# Designing a minibinder for a Gimesia HPF/RaiA family protein

The target is an HPF/RaiA family ribosome-associated protein from Gimesia.

Target sequence: MMKEYKFELVASPKDCSSRAREFIETQWMNAVERVEDWIKAVSISLTDLNGPRGGLGKRCCIVVHSRTGSPIIVKETHEKATIAFRNAIKRTAHSLKRKVARKREYKRKRYLFDIDE

Starting minibinder: SPLPSGPVAGHVMIQVLDGQVWIYIDPDPDVQYHRVTRDNIDEALERVRRALPEASREELERVRRTLRRALEEARRNPDLFRTQPFPIRRPQ

Folding the sequences together gives this model.
């Protein structure tokens, strides 16, 4: 389904080609498909902690602003950018799904016990 | 090409969303975006100083200016969504 929330992927072209951007966006959309209605905005960013020296310093940060509550923030570091992205997407989707499940449970309990006021 | 300024000590991530400005300091082990307002901008800069002691006075002042601009842009454009990584370099 098409995204109805704000989305950005912030990475230099050197670390994330146009094809890689499309792949990562698709991976994200698939991972959050069942909970996308709860998303207001998502930023996925890749930074290089080591600069020109290299090493295990590719860092993916994902920030999800949900429609309620504080943002979900996930950080993953790996030598390879693709793995940092994959791991970050997986953890973020899991956290978002847990947050949504708790909100659905609260609404159901409130309805059952808080009838008429 | 490579930056002659040497390796990056970290980034200040500055985000604008829904008329608000947020920062996150990477690689600070604290995993929170912090809301920035005109009233707490000095606190935000102190967070940068603590997490990235390598930051020069000039870099901190550029972060301050960037945050002030982001606050004004967020006010003027409520639909603006943008994340800006601001690199902090290690001394050579």

All structures and binding effects here are computed estimates that only experiments could confirm.

## The binder's loops and strands

Binder residue D30 sits in a loop and grazes target K75. Can the D30A candidate out-bind the incumbent, the best design so far, which here is the starting sequence?

No, it ties in the prediction, and the starting design stays. A30 has no lasting contact with the target. The aspartate's brush with the lysine probably contributes little, despite their opposite charges.

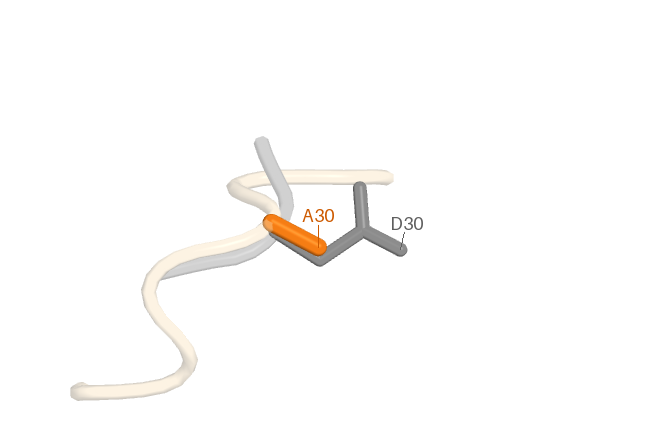
D30A with the old binder overlaid on the new pose, the old side chain gray and the new one orange; target residues, blue in the close-ups, are too distant to appear here. Throughout, dashed lines are the polar contacts of just the one model drawn; only those that persist from model to model count as bonds in the text.

L17, in the binder's first strand, rests against target A41 and H65, while W22 in the second strand has no regular partner on the target. Does L17F/W22K strengthen the binder's hold?

Yes, it is predicted to strengthen binding, and this candidate becomes the incumbent. F17 keeps both contacts and adds target K40, although binder D18 loses its salt bridge to that lysine. K22 stays clear of the target. The broader ring may cover this patch better, but the gain belongs to the two mutations together.

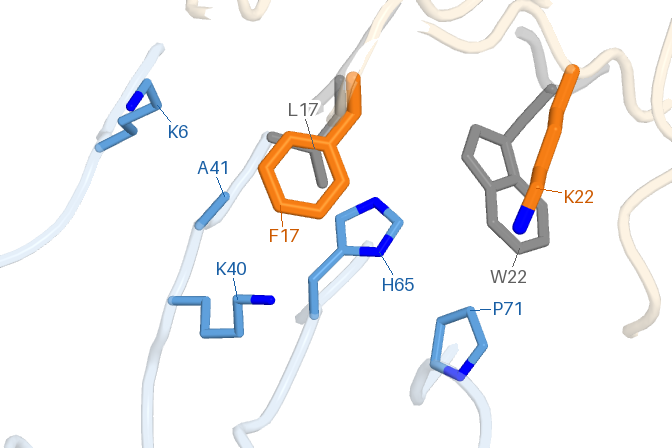
L17F/W22K with target K6, K40, A41, H65 and P71.

T83, in the binder's fourth strand, hydrogen-bonds to target E8 and S43, including a backbone bond to E8. Can you tell me whether predicted binding gets worse or better with T83R?

Much worse, most likely, and the mutation is dropped. The candidate has no reliable bound arrangement. An arginine near a glutamate looks attractive, but threonine is compact and favors strands, and the much longer side chain probably cannot fit its place.

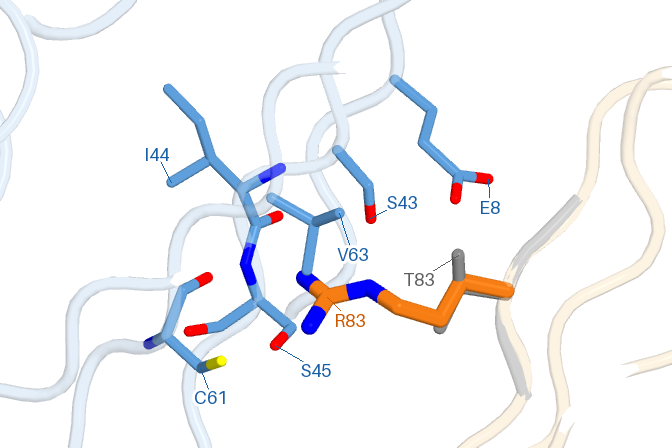
T83R overlaid on the incumbent's pose, with target E8, S43, I44, S45, C61 and V63.

The binder's second-strand D26 lies against target R59 and forms salt bridges with R59 and K75, while its third-strand Y33 touches target V63. Would D26V/Y33D tighten or loosen the grip?

Loosen it greatly, by the prediction, so the incumbent stays. No trustworthy complex emerges. Valine cannot form salt bridges, and aspartate puts a charge where a ring met a hydrophobic side chain. Either change, or both, could be responsible.

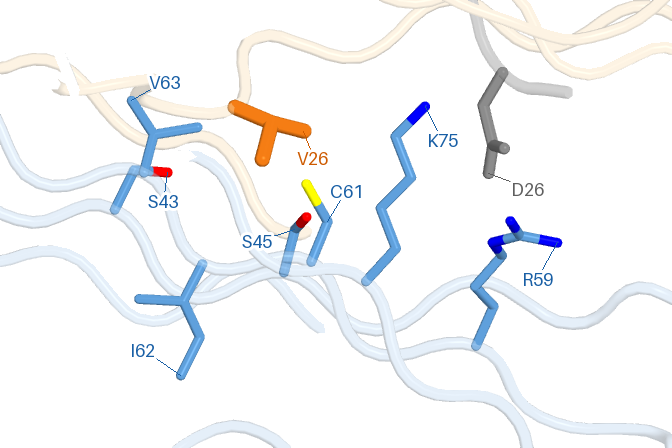
D26V from D26V/Y33D, overlaid on the incumbent's pose, with target residues including R59, C61, V63 and K75.

## The fourth strand, the loop before it and the first strand

P85, in the binder's fourth strand, sits against target V10 and T47. Can the P85I candidate out-bind the incumbent?

Yes, it is predicted to, and I85 is carried forward. It touches the same two residues. Elsewhere, binder M13 gains contact with target C61 and binder Q15 a hydrogen bond to target S43, while binder T83 loses its bond to S43 and binder D26 its packing against target R59. Isoleucine favors strands and has the backbone NH that proline lacks, so it may seat this strand better.

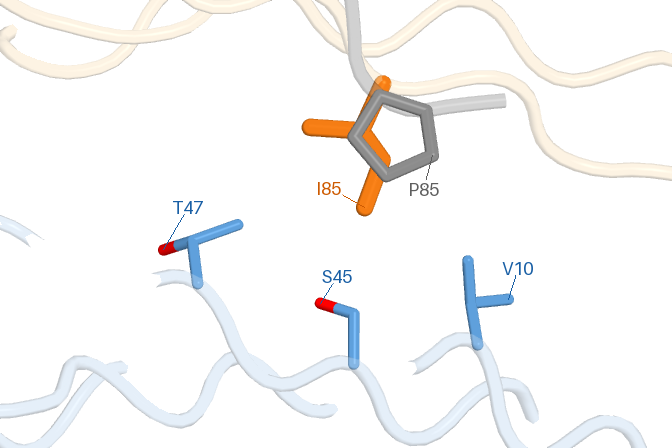
P85I with target V10, S45 and T47.

In the binder loop just before that strand, L80 skims target K6, and F81 nestles among target K6, E8, A41, V42 and S43. Does L80T/F81W strengthen the hold?

No, predicted binding gets far weaker, and the pair is discarded. The model cannot place the binder with any certainty. Tryptophan may be too large for the phenylalanine's site, though the accompanying loss of leucine prevents a firm assignment.

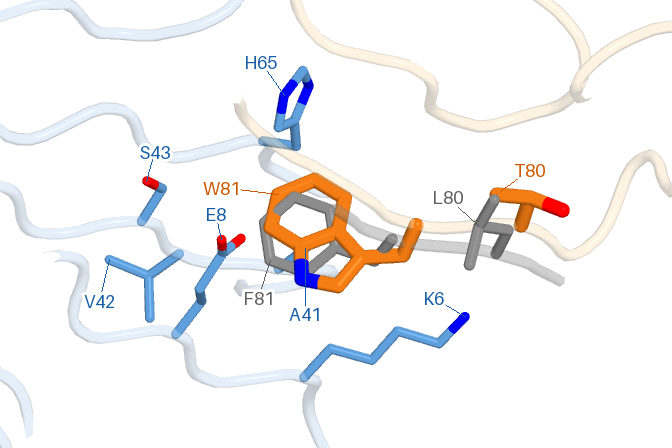
L80T/F81W with target K6, E8, A41, V42, S43 and H65.

The binder's first-strand M13 touches target C61, and its I85 touches target V10 and T47. Is binding expected to get worse or better with M13I/I85R?

Far worse, most likely, with no credible docked structure, so neither mutation is kept. Arginine brings charge to an uncharged patch, while isoleucine replaces a flexible chain with a stiffer, branched one. Their effects cannot be separated here.

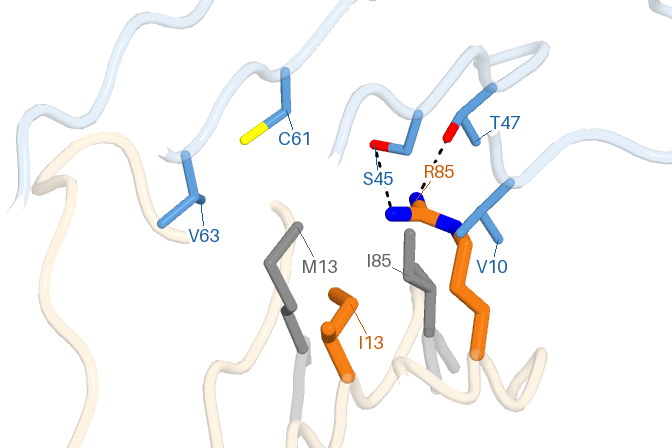
M13I/I85R with target V10, S45, T47, C61 and V63.

With binder M13 still resting against target C61, would M13L alone tighten or loosen the grip?

Loosen it, the prediction says, and methionine stays. L13 makes only glancing contact with target S45 and C61. Leucine is similarly hydrophobic but shorter and branched, which suggests that shape matters at this position.

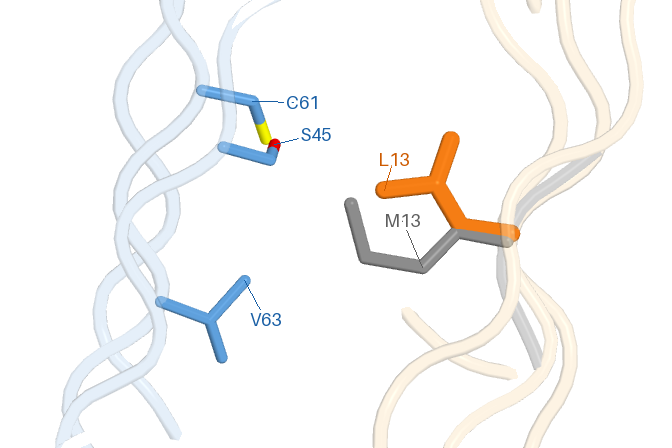
M13L with target S45, C61 and V63.

Binder I85 lies against target V10 and T47. Can the I85V candidate out-bind the incumbent?

No, the prediction is a tie, and isoleucine is retained. V85 only brushes target V10, S45 and T47. Meanwhile binder H11 gains a hydrogen bond to target T47, and binder M13 and D26 settle against target V63 and K75, respectively. Valine shares isoleucine's preference for strands, which may matter more here than close packing.

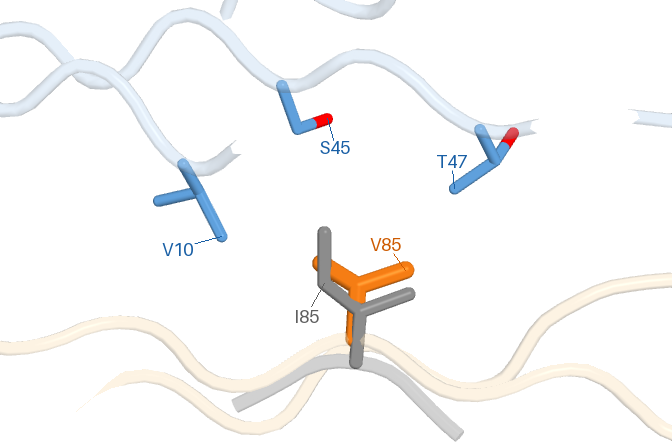
I85V with target V10, S45 and T47.

Binder F17 covers target K40, A41 and H65. Does F17Y strengthen the hold?

No, predicted binding stays roughly where it was, so F17 remains. Y17 keeps A41 and H65 but loses K40, and binder V31 picks up target K75. The ring seems to do the useful work, with no evident benefit from the hydroxyl.

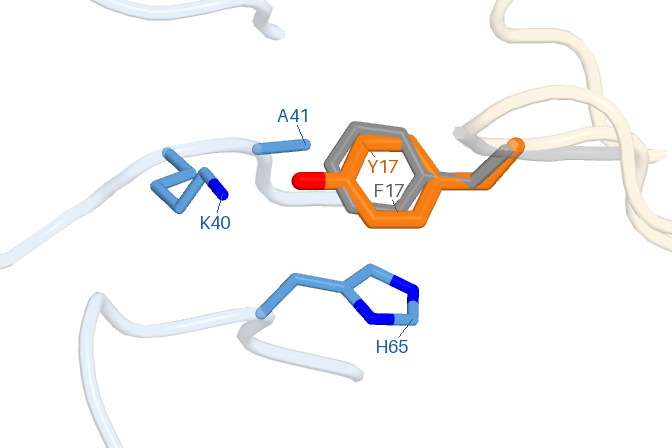
F17Y with target K40, A41 and H65.

Binder M13 has target C61 as its partner. Can you tell me whether predicted binding gets worse or better with M13W?

Worse, most likely, and methionine stays again. W13 reaches target S45, C61 and V63, while binder L3 and P4 meet target L49, with L3 also touching R59. However, binder Q15 loses its hydrogen bond to target S43, and binder I85 loses target T47. The bulky ring probably gains its contacts by disturbing the fit of its neighbors.

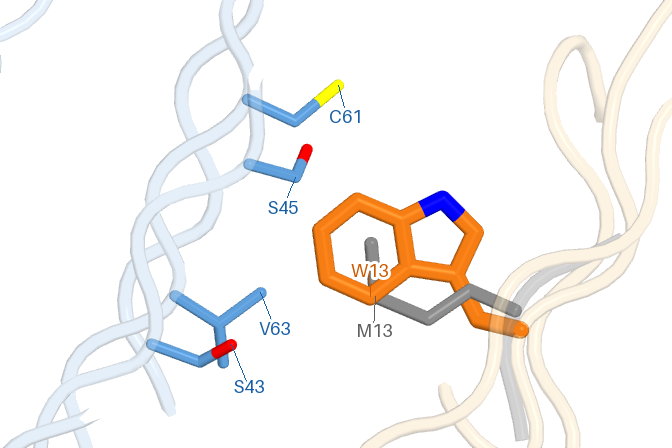
M13W with target S43, S45, C61 and V63.

## Around the rim and across the target's strands

S5, in a loop near the binder's N-terminus, has no persistent target contact, while binder T83 makes backbone and side-chain hydrogen bonds to target E8. Would S5F/T83R tighten or loosen the grip?

Loosen it sharply, according to the model, which finds no dependable pose, and the pair is dropped. T83R did the same alone on an earlier incumbent, so it is probably sufficient to explain this. The effect of S5F itself remains unknown.

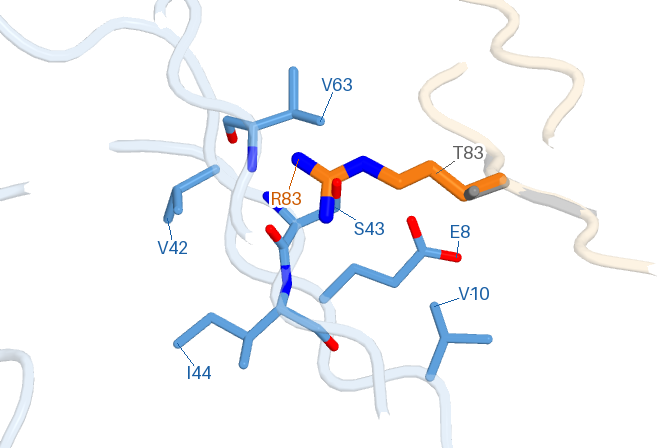
T83R from S5F/T83R, overlaid on the incumbent's pose, with target E8, V10, V42, S43, I44 and V63.

Binder D26 forms salt bridges with target R59 and K75, and Q32 in the binder's third strand grazes target I73. Can the D26Q/Q32N candidate out-bind the incumbent?

No, it is predicted to tie, and the incumbent stands. Q26 lightly touches target R59 and C61, and N32 has no lasting contact. Binder M13 and Y33 lose target C61 and V63, respectively, and binder Y24 loses its hydrogen bond to target K75. The contacts do not explain the tie, but it suggests that the salt bridges are dispensable, at least with this pair.

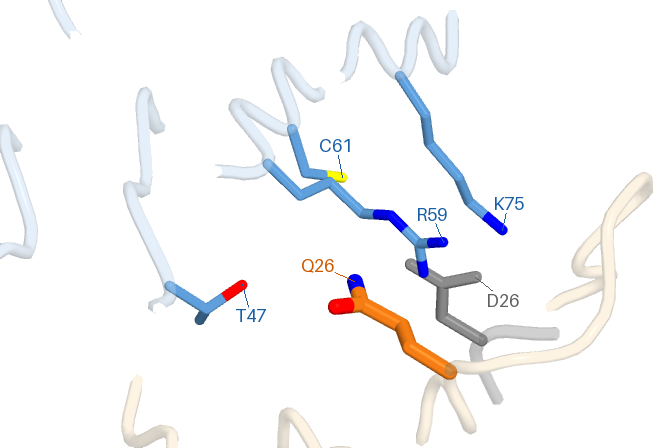
D26Q from D26Q/Q32N, with target T47, R59, C61 and K75.

The ring of binder F17 lies over target K40, A41 and H65. Does F17R strengthen the hold?

No, computed binding gets much weaker, and the mutation is discarded. No convincing complex forms in the model. Arginine probably suffers both from lacking the hydrophobic ring and from bringing a positive charge close to target K40.

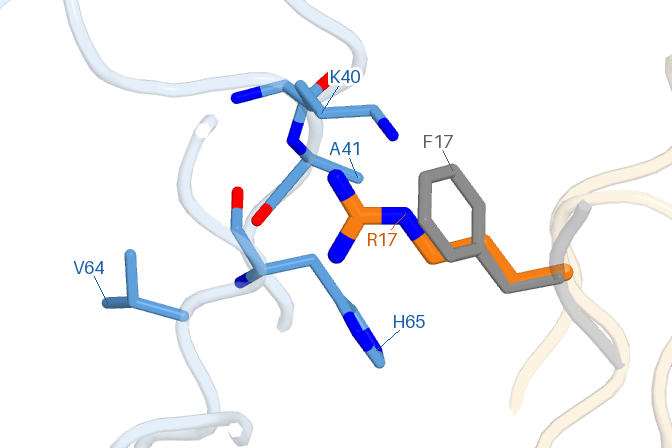
F17R overlaid on the incumbent's pose, with target K40, A41, V64 and H65.

Binder F81 contacts target K6, E8, A41, V42 and S43, and its neighbor R82 just reaches target E8. Is binding expected to get worse or better with F81A/R82E?

Much worse, most likely, so both mutations are dropped. The binder's placement becomes uncertain. Alanine would leave the ring's site largely empty, and glutamate could repel target E8, but this candidate cannot apportion the loss.

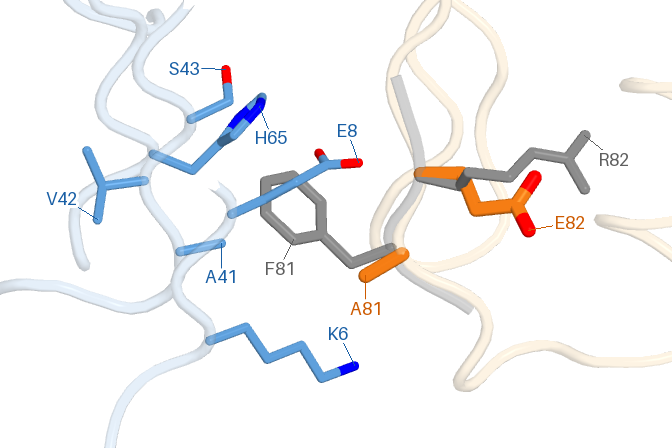
F81A/R82E overlaid on the incumbent's pose, with target K6, E8, A41, V42, S43 and H65.

Binder F81 spans that same patch, from target K6 and E8 across to A41, V42 and S43. Would F81T alone tighten or loosen the grip?

Loosen it greatly, in the prediction, and phenylalanine stays. T81 retains only K6. Binder I85 also loses target T47, though binder M13 gains target V63. This single mutation shows that position 81 matters in its own right, probably because a small polar side chain cannot cover what the ring does.

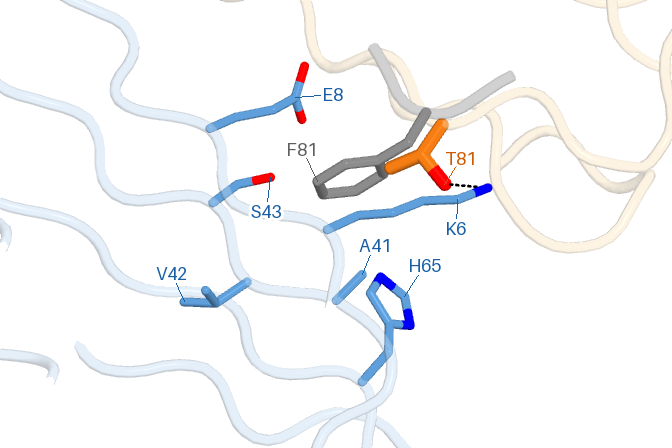
F81T with target K6, E8, A41, V42, S43 and H65.

In the binder's first strand, Q15 hydrogen-bonds to target S43 and H65, and F17 lies against target K40, A41 and H65. Can the Q15L/F17Q candidate out-bind the incumbent?

No, it is predicted to fall far short, without a reliable bound structure, and it is set aside. Leucine cannot make the glutamine's side-chain hydrogen bonds, and glutamine cannot supply the ring's hydrophobic face. Both positions plausibly lose their match to the target, in unknown proportion.

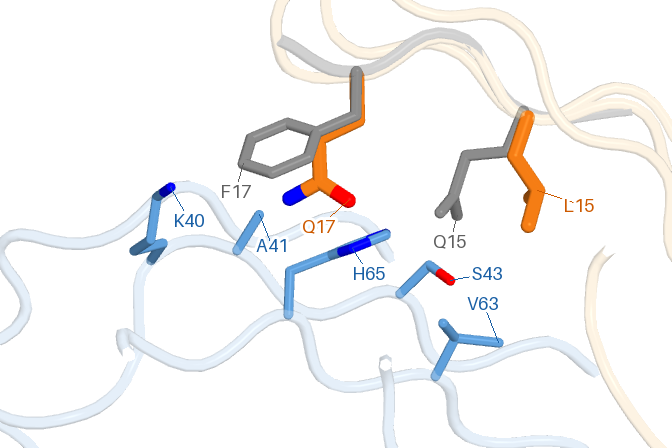
Q15L/F17Q overlaid on the incumbent's pose, with target K40, A41, S43, V63 and H65.

Binder F17 touches target K40, A41 and H65, while binder K22 has no regular target partner. Does F17L/K22W, which restores both starting residues, strengthen the hold?

No, predicted binding gets weaker, and F17 and K22 stay. L17 keeps A41 and H65 but loses K40, and W22 remains away from the target. Binder D18 regains its salt bridge to target K40, binder H11 bonds to target T47, and binder Y33 meets target H65, yet these do not compensate. The result supports the F17/K22 pair without separating its members.

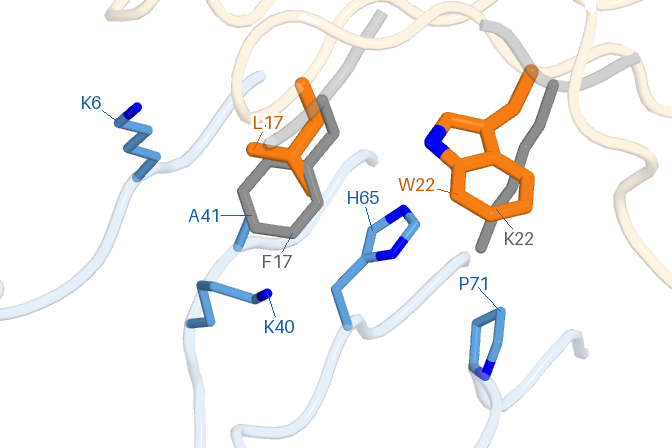
F17L/K22W with target K6, K40, A41, H65 and P71.

## The binder's third strand and its adjoining loop

Neither P29 in this binder loop nor H34 in the third strand has a lasting target contact. Can you tell me whether predicted binding gets worse or better with P29D/H34M?

Better, most likely, and this candidate becomes the incumbent. D29 makes a backbone hydrogen bond to target K75, while M34 stays out of contact. Binder H11 gains hydrogen bonds to target T47 and R59 and rests against R59. Binder Y24 loses its bond to K75, and binder Y33 loses target V63. Replacing proline may let the loop settle beside K75, though H34M could contribute indirectly.

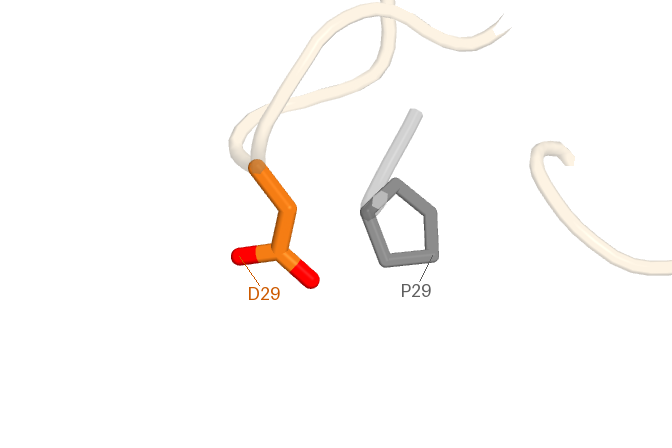
P29D from P29D/H34M, with the old binder overlaid on the new pose and no target residue near enough to draw.

## What the target wants from a binder

The best design overall carries L17F/W22K/P29D/H34M/P85I. It is predicted to bind far better than the starting design, and its interface is modelled with confidence.

Final minibinder: SPLPSGPVAGHVMIQVFDGQVKIYIDPDDDVQYMRVTRDNIDEALERVRRALPEASREELERVRRTLRRALEEARRNPDLFRTQIFPIRRPQ

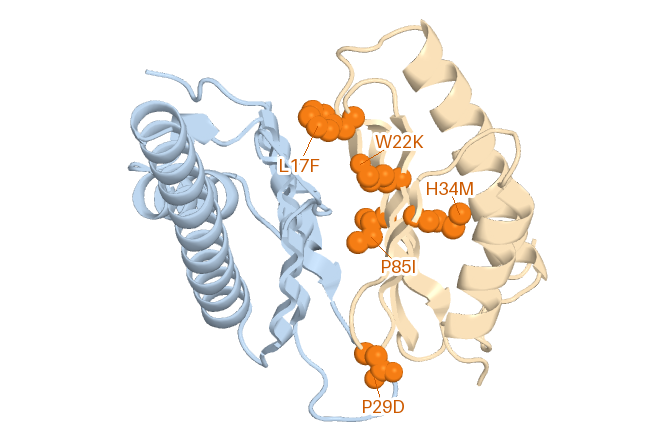
The whole final complex, with the target pale blue, the binder pale orange and the side chains that differ from the start as orange spheres.

The predictions favor well-fitted side chains laid across the target's strands. Binder position 81 prefers phenylalanine over target K6, E8 and A41 to S43. Position 17 suits phenylalanine or tyrosine against target A41 and H65. Position 13 favors flexible methionine near target C61, and position 85 a strand-forming isoleucine or valine near target T47.

Polar contacts complete the modelled interface. Binder T83 bonds to target E8, binder Q15 to target S43 and H65, and binder H11 to target T47 and R59. Backbone hydrogen bonds link binder D79 to target K6, and binder P27 and D29 to target K75. Binder Y24, V31 and Y33 gather around target I73. Binder D26 pairs with target R59 and K75, although its charge appears negotiable. Binder R90 lies near the like-charged target R53, a possible liability that no candidate tests.

The predictions argue against arginine at binder positions 17 and 83, threonine at 81, and leucine or tryptophan at 13. Tryptophan or alanine at 81, arginine at 85, leucine at 15 and aspartate at 33 are also suspect, but appear only in paired mutations. Here, a side chain's fit seems to count for more than extra bulk or an extra salt bridge.